A tryptophan on a beta strand is the lone aromatic residue in this site on a bacterial CYTH domain protein, a surface of strands and loops that mixes hydrophobic, polar and charged side chains.

Target sequence: MEIERKFLLKGDDWRSRILSSIEIKQGYISDVPERTVRIRITQNKAWLTIKGTTKGIKREEFEFEICKADAEKMLVVFCDNNKIIKTRHIVKHQNRTWEIDEFEGKLKGLIIAETELESENEVIELPEWLGKEVSYDSRYFNSNLIKETFTDEGFS

Starting binder, a nanobody: QVQLQESGGGLVQPGGSLRLSCAASGSTISDLFVGWYRQVPGKERELVATINARGSTNFADSARGRFTISRGNAKNTVYLQMNNLKPEDTAVYYCWSYDLDRGSKDTWGQGTQVTVSS

The two are predicted to dock like this:
């Protein structure tokens, strides 16, 4: 089970707080909302992830480490133009880890902050550098972002 | 699943030194973003030091110049060397980790007590 909240960013103050970063290349074998199938490649590892339908801010998630060579081939064979490239930055605010994804390519300019919750009703303190919450806006799901182009004016 | 076990805490006089250890199981420590936090009763945990998978370190101002953080990959362990200890360093010290490749929830150890007094 994955429970997360998502936000846009406000300003650049979060950049001085970055503790670590990693480049992510991912693609979708299936973008069907009820059963997304994702290949994700990082510098050291690769993952196959299957996710179910989002209900509120929750969704079922199953994740399997796979051979990186196989993952690269799967991206080429099965994921065509359904790819996302992004840099994930790790920022701590008090005791909470925030993942800040900075997108590339046709999504360049889009930056999304995420944090994972223990429960839907968990109360969290929001950093001042967060902007609008987009947790309930399906356009910001990575599986839907593959269909979008981001510009200075926003999507499409 | 990653598990973390701290050790090396104890009682020490002001000006003394301690070396804390954080042993990982269920994952390779060199793949993790690892840190040390400390907590005084009645206060929130505060970050002390971090080391990322590439070996880059960060320190809180209170620790900079006195503490060092390092990784012993052969023992799957991260170390916090604490020198020139002061009474205000008295706290429970917690090891923390985050798996950047997987992007899962934080993992915390159970903590080890450090007491600096005469």
């Amino acid at each position: 089970m994955e429970i997360e909240r998502k936000f846009l960013l406000k300003g650049d103050d979060w950049r001085s707080r970055i503790l670590s970063s990693i480049e992510i290349k991912q693609g979708y074998i299936s973008d069907v909302p009820e059963r997304t199938v994702r290949i994700r490649i990082t510098q050291n590892k690769a993952w196959l992830t299957i996710k179910g339908t989002t209900k509120g801010i929750k969704r079922e998630e199953f994740e399997f480490e796979i051979c990186k060579a196989d993952a690269e081939k799967m991206l080429v064979v099965f994921c065509d133009n359904n790819k996302i490239i992004k840099t994930r930055h790790i920022v701590k605010h008090q005791n909470r880890t925030w993942e800040i994804d900075e997108f590339e390519g046709k999504l360049k300019g889009l930056i999304i902050a995420e944090t994972e919750l223990e429960s839907e009703n968990e109360v969290i303190e929001l950093p001042e550098w967060l902007g609008k919450e987009v947790s309930y806006d399906s356009r910001y799901f990575n599986s839907n972002l593959i269909k979008e182009t981001f510009t200075d004016e926003g999507f499409s | 699943q990653v598990q973390l076990q701290e050790s090396g805490g104890g009682l020490v006089q002001p000006g003394g030194s301690l070396r804390l250890s954080c042993a990982a199981s269920g994952s390779t420590i060199s793949d993790l973003f690892v840190g040390w936090y400390r907590q005084v009763p009645g206060k929130e945990r505060e970050l002390v030091a971090t080391i990322n998978a590439r070996g880059s370190t960060n320190f809180a101002d209170s620790a900079r110049g006195r503490f060092t953080i390092s990784r012993g990959n052969a023992k799957n362990t991260v170390y916090l060397q604490m020198n020139n200890l002061k009474p205000e360093d008295t706290a429970v010290y917690y090891c923390w980790s985050y798996d950047l490749d997987r992007g899962s929830k934080d993992t915390w150890g159970q903590g080890t007590q450090v007491t600096v007094s005469s």

The structures and binding effects that follow, however believable, are computed rather than measured. Numbering runs sequentially along each chain, not by an antibody scheme, and residues belong to the binder unless marked as the target's. Each trial mutates the parent sequence, meaning the best design so far.

Q: Assess whether L100I, in CDR3, damages predicted binding to the target.

A: It doesn't; predicted binding is stable. Isoleucine keeps leucine's packing against target S20, I22 and I90 and adds target S21, while D101 loses a backbone hydrogen bond to target W47. Either aliphatic shape seems acceptable, and the parent sequence stays.

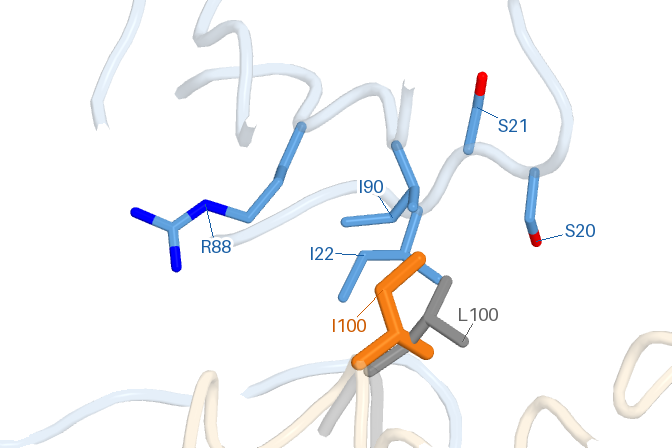
L100I beside target S20, S21, I22 and I90, with the old side chain gray, the new one orange and target residues blue. Dashes in these pictures mark polar contacts in a single prediction; the text counts only contacts that most of the models share.

Q: Tell me whether the CDR3 variant D106Y gains or loses predicted affinity.

A: It loses predicted affinity. Aspartate forms a salt bridge with target K92 and a hydrogen bond with target T97. Tyrosine cannot be placed reliably, but the missing negative charge is a likely cause.

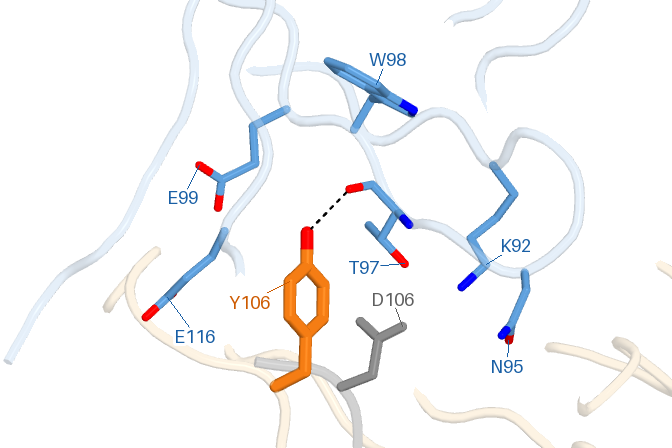
D106Y with target K92, T97 and E99.

Q: How's modelled binding affected by W96F, in CDR3?

A: Positively, by a large margin, and this becomes the parent sequence. Both rings rest against target K92. Elsewhere, Y37, N52 and D101 gain hydrogen bonds to the target backbone at Q94, L19 and N44 respectively, while D31 loses its salt bridge to target K45 and Y37 leaves target K92. The smaller ring may let the nanobody seat better.

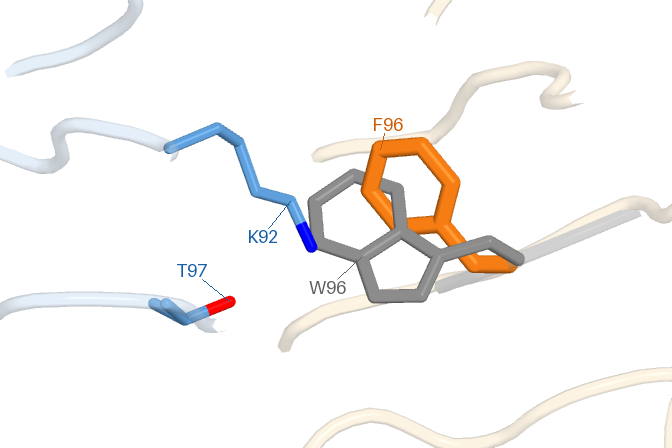
W96F with target K92 and T97.

Q: Would you kindly say whether F33I in CDR1, with Y98K, R102F and D106S in CDR3, tightens or loosens predicted binding?

A: Predicted binding is far looser. In the parent sequence, F33 and Y98 cover target I90, and Y98 hydrogen-bonds to target E99. R102 pairs with target E63, and D106 with target K92. The replacements have uncertain positions, and no single mutation can take the blame.

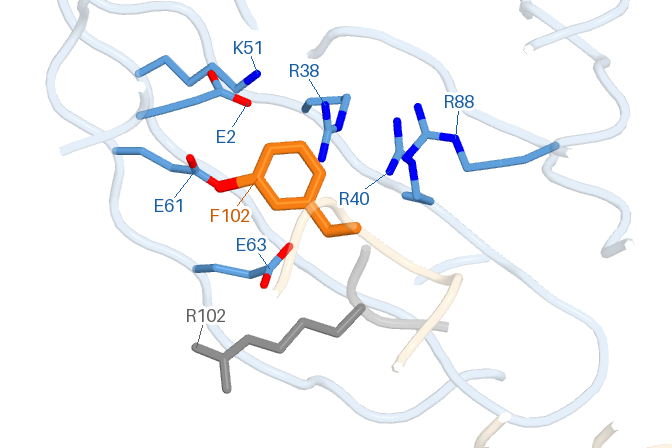
R102F with target R38, R40, E61 and E63.

Q: Assess whether the CDR3 mutations Y98K, L100V, K105G and D106S together damage predicted binding.

A: They do; predicted binding suffers greatly. They remove the ring lying on target I90, T97 and E99, shorten a hydrophobic side chain, and delete the charges paired with target E118 and K92. The new geometry is too uncertain to show which matters most.

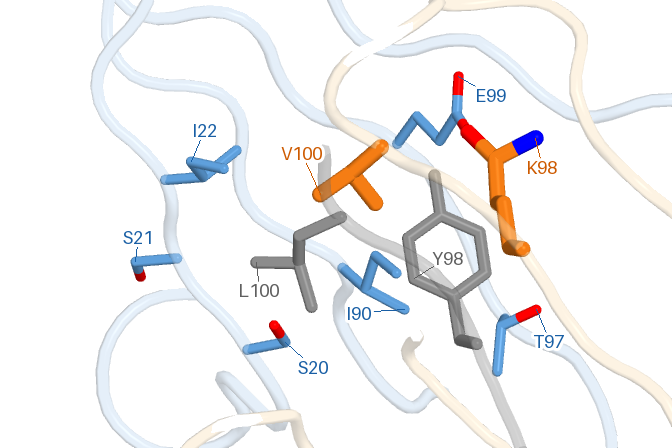
L100V and Y98K with target I22, I90, T97 and E99.

Q: Tell me whether the F33W variant gains or loses computed affinity.

A: It loses a great deal of computed affinity. Tryptophan still touches target L19 and I90 but trades target S20 for K92. Y37 and N52 lose their hydrogen bonds to the target backbone, so the bulkier ring perhaps shifts the binder, at a cost that new contacts from D31 and R54 do not repay.

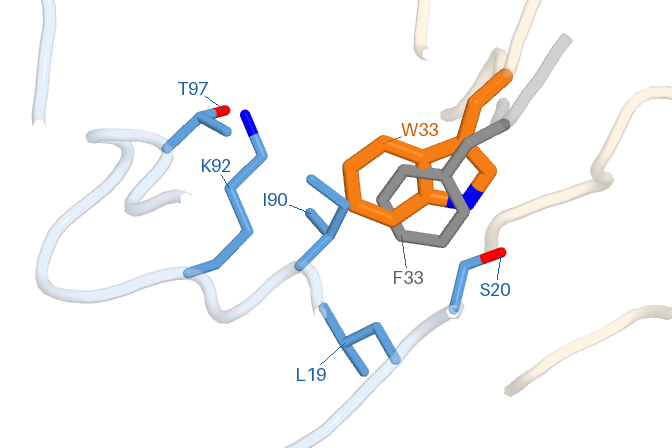
F33W with target L19, S20, I90 and K92.

Q: How's predicted binding affected by D106S alone?

A: Negatively. Serine loses the salt bridge to target K92 and only grazes target T97. Contacts shift elsewhere too, but with tyrosine also faring worse, the charge at this position appears to matter.

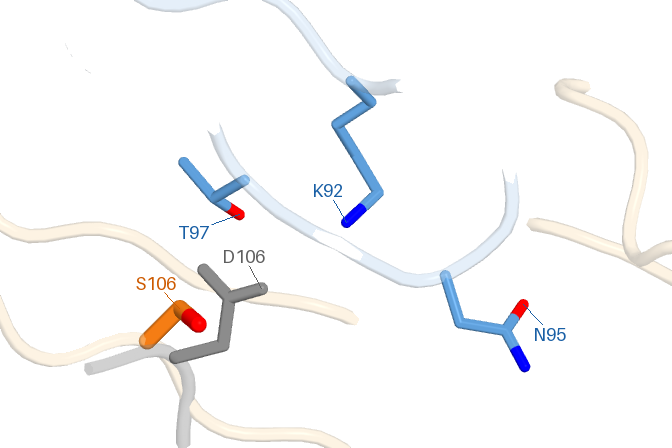
D106S with target K92, N95 and T97.

Q: Would you please say whether combining F33W, R54L, D101G and R102H tightens or loosens modelled binding?

A: Modelled binding is much looser, unfortunately. In CDR3, glycine gives up aspartate's hydrogen bonds to target T42 and N44, although histidine stays with target W47 and E63. In CDR2, L54 reaches target Q43. F33W is very costly alone, so the other mutations' effects remain unclear.

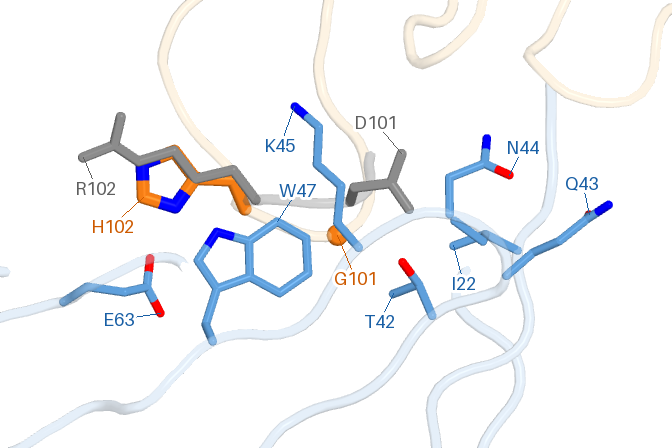
D101G and R102H with target T42, N44, W47 and E63.

Q: Assess whether N52M, in CDR2, damages expected binding.

A: It does; expected binding suffers badly. Asparagine's amide hydrogen-bonds to the backbone of target L19. Methionine has no dependable placement, but a longer, nonpolar side chain plausibly fits poorly so near the target backbone.

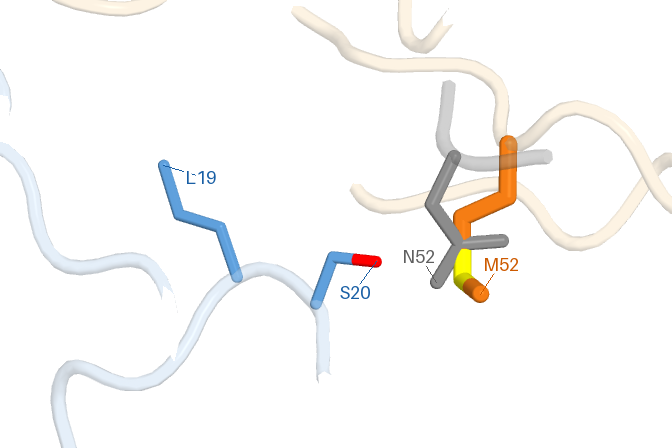
N52M with target L19 and S20.

Q: Tell me whether the R54S variant gains or loses predicted affinity.

A: Neither; predicted affinity is about unchanged, and R54 stays. Neither side chain makes a lasting contact with the target. N52 loses its hydrogen bond to target L19 here, which suggests that this bond alone does not explain the N52M result.

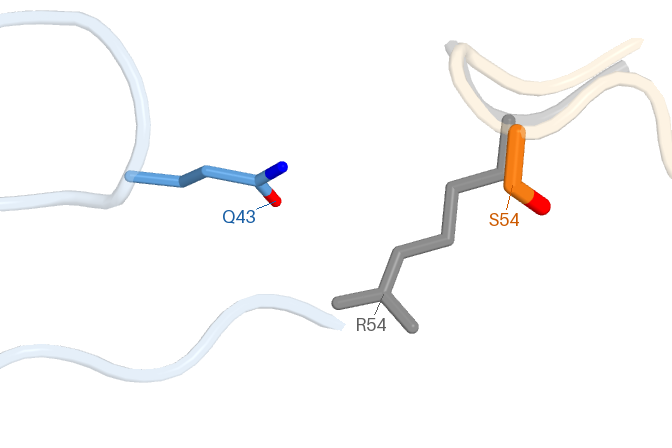
R54S with target Q43.

Q: How's computed binding affected by D106L?

A: Very negatively. Leucine resembles aspartate in shape, but its side chain can neither pair with the charge of target K92 nor hydrogen-bond to target T97. Its position is unresolved, so this explanation is an inference from chemistry.

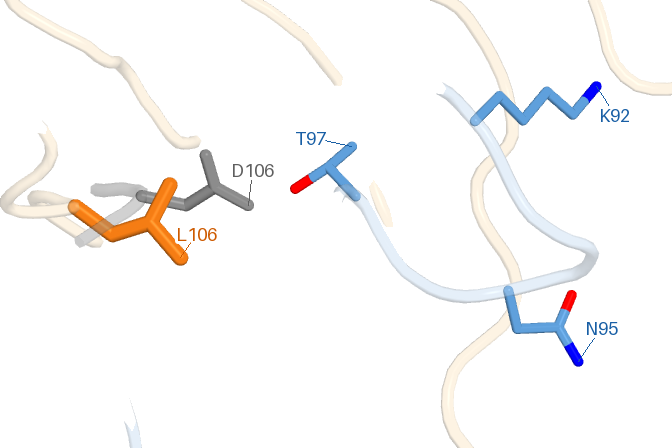
D106L with target K92, N95 and T97.

Q: Would you be so kind as to say whether F33L is predicted to bind more tightly or more loosely than the parent sequence?

A: More tightly, in the prediction, and it is carried forward. Leucine keeps the contacts with target L19, S20 and I90, while D101 gains a hydrogen bond to the backbone of target Q43 and packing against target N44. Given the F33W result, this patch seems to prefer less bulk.

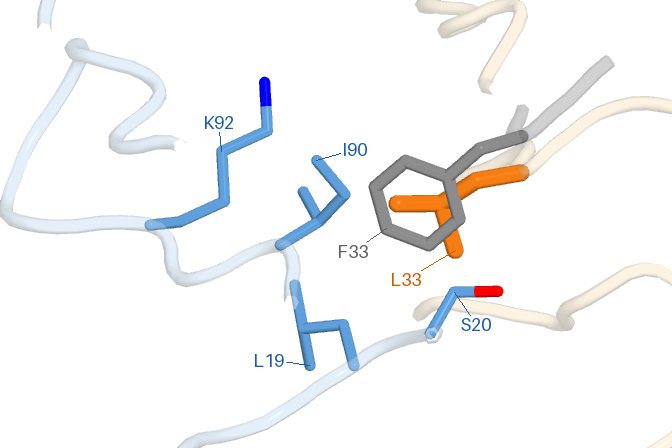
F33L with target L19, S20 and I90.

Q: Assess whether D101W damages modelled binding.

A: It does; modelled binding suffers severely. Aspartate hydrogen-bonds to the target loop at T42, Q43 and N44. Tryptophan lies against target T42, K45 and W47 but makes none of those bonds, and packing apparently cannot replace them.

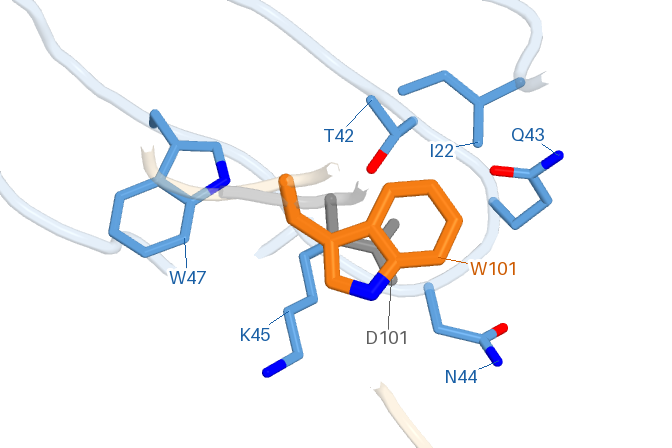
D101W with target T42, N44, K45 and W47.

Q: Tell me whether the R102Y variant gains or loses expected affinity.

A: Neither; expected affinity holds roughly level, and R102 stays. Both residues lean on target W47, probably because a guanidinium group and a phenol ring each offer the indole a flat face.

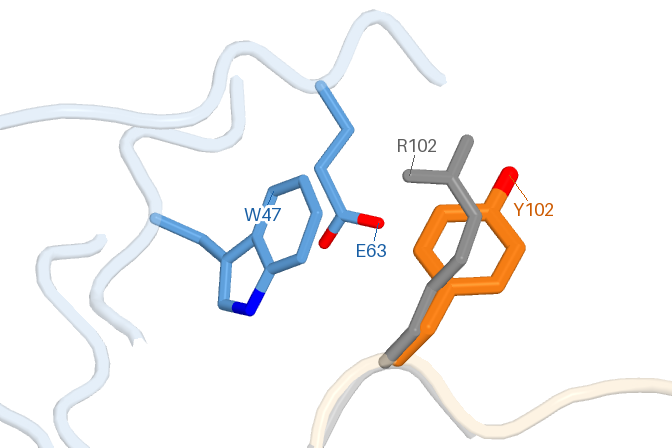
R102Y with target W47 and E63.

Q: How's predicted binding affected by K105S?

A: It isn't, really, and K105 stays. Lysine lies along target E116 and forms a salt bridge with target E118, whereas serine holds on to neither. The contacts don't explain why losing them costs so little.

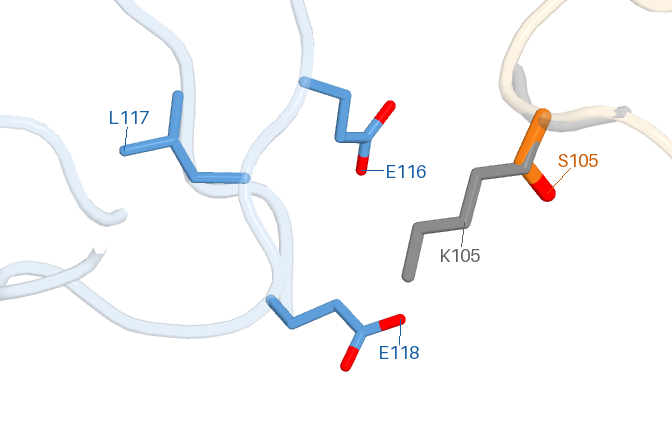
K105S with target E116, L117 and E118.

Q: Would you kindly say whether D31E in CDR1, with L100V, D101E and S104G in CDR3, tightens or loosens predicted binding?

A: Predicted binding is tighter, and all four enter the parent sequence. E31 forms a salt bridge with target K45, where D31 only brushed target N44. V100 keeps target I22 and I90 but leaves target S20 and S21. E101 preserves the hydrogen bonds to target T42, Q43 and N44 while letting go of target K45 and W47. G104, like serine, hardly meets the target. The salt bridge may help, but no mutation is isolated here.

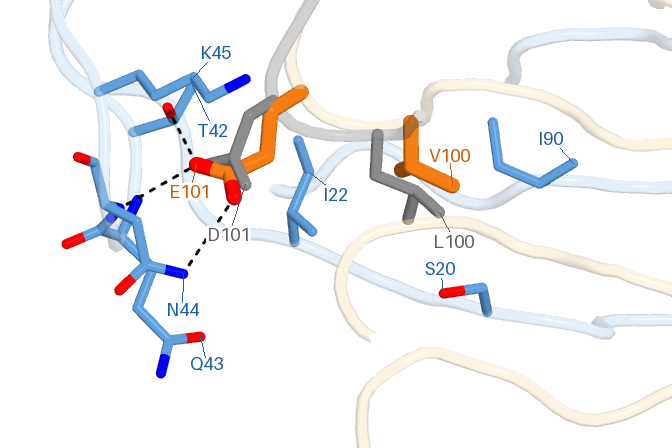
D101E and L100V with target I22, T42, Q43, N44 and I90.

Q: Assess whether N52R damages computed binding.

A: It does; computed binding drops sharply. Arginine rests on target S20 instead of bonding to the backbone of target L19. L33 also parts from target I90, N58 from target L19 and Y37 from target N95. As with methionine, the side chain may be too long.

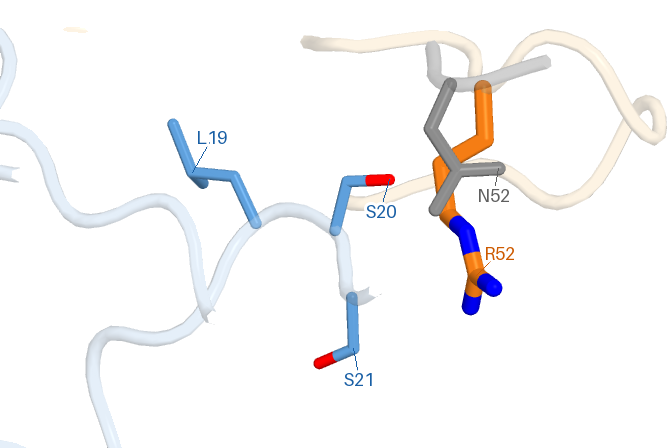
N52R with target L19, S20 and S21.

Q: Tell me whether the E101T variant gains or loses predicted affinity.

A: It loses predicted affinity. Threonine touches target I22 and abandons glutamate's hydrogen bonds to target T42, Q43 and N44. A short, neutral side chain seems unable to engage this loop as a carboxylate does.

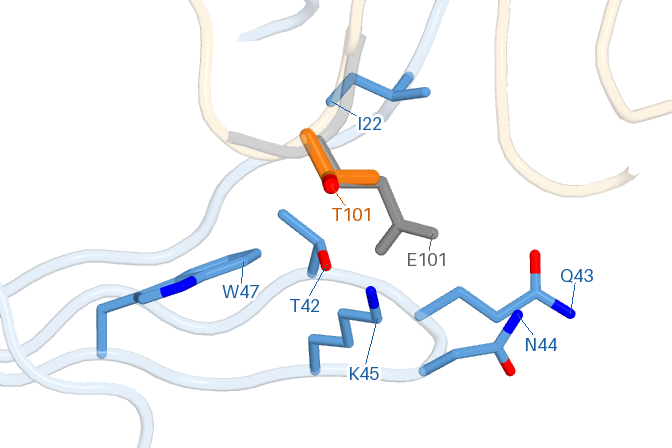
E101T with target I22, T42, Q43 and N44.

The best design overall carries D31E, F33L, W96F, L100V, D101E and S104G, and is predicted to bind far better than the starting nanobody.

Final sequence: QVQLQESGGGLVQPGGSLRLSCAASGSTISELLVGWYRQVPGKERELVATINARGSTNFADSARGRFTISRGNAKNTVYLQMNNLKPEDTAVYYCFSYDVERGGKDTWGQGTQVTVSS

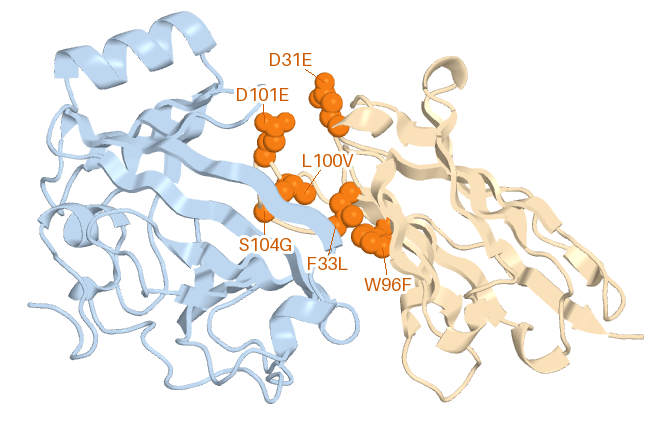
The whole final complex, with the target pale blue, the binder pale orange and side chains that differ from the start as orange spheres.

Against this target, the predictions favor a hydrophobic core of modest bulk: leucine at binder position 33 against target L19 and I90, and phenylalanine at binder position 96 against target K92. Tryptophan does worse at both. An aliphatic residue at position 100 covers target I22 and I90. Y98 spans target I90, T97 and E99, though it is never mutated alone.

Around that core, the predictions favor D106 for target K92 and T97, aspartate or glutamate at position 101 for the target's T42 to N44 loop, and the small, polar N52 beside the backbone of target L19. They disfavor neutral replacements for either acid and long side chains at position 52. Binder positions 54, 102 and 105 each tolerate the single mutation tried, and so appear to offer more freedom.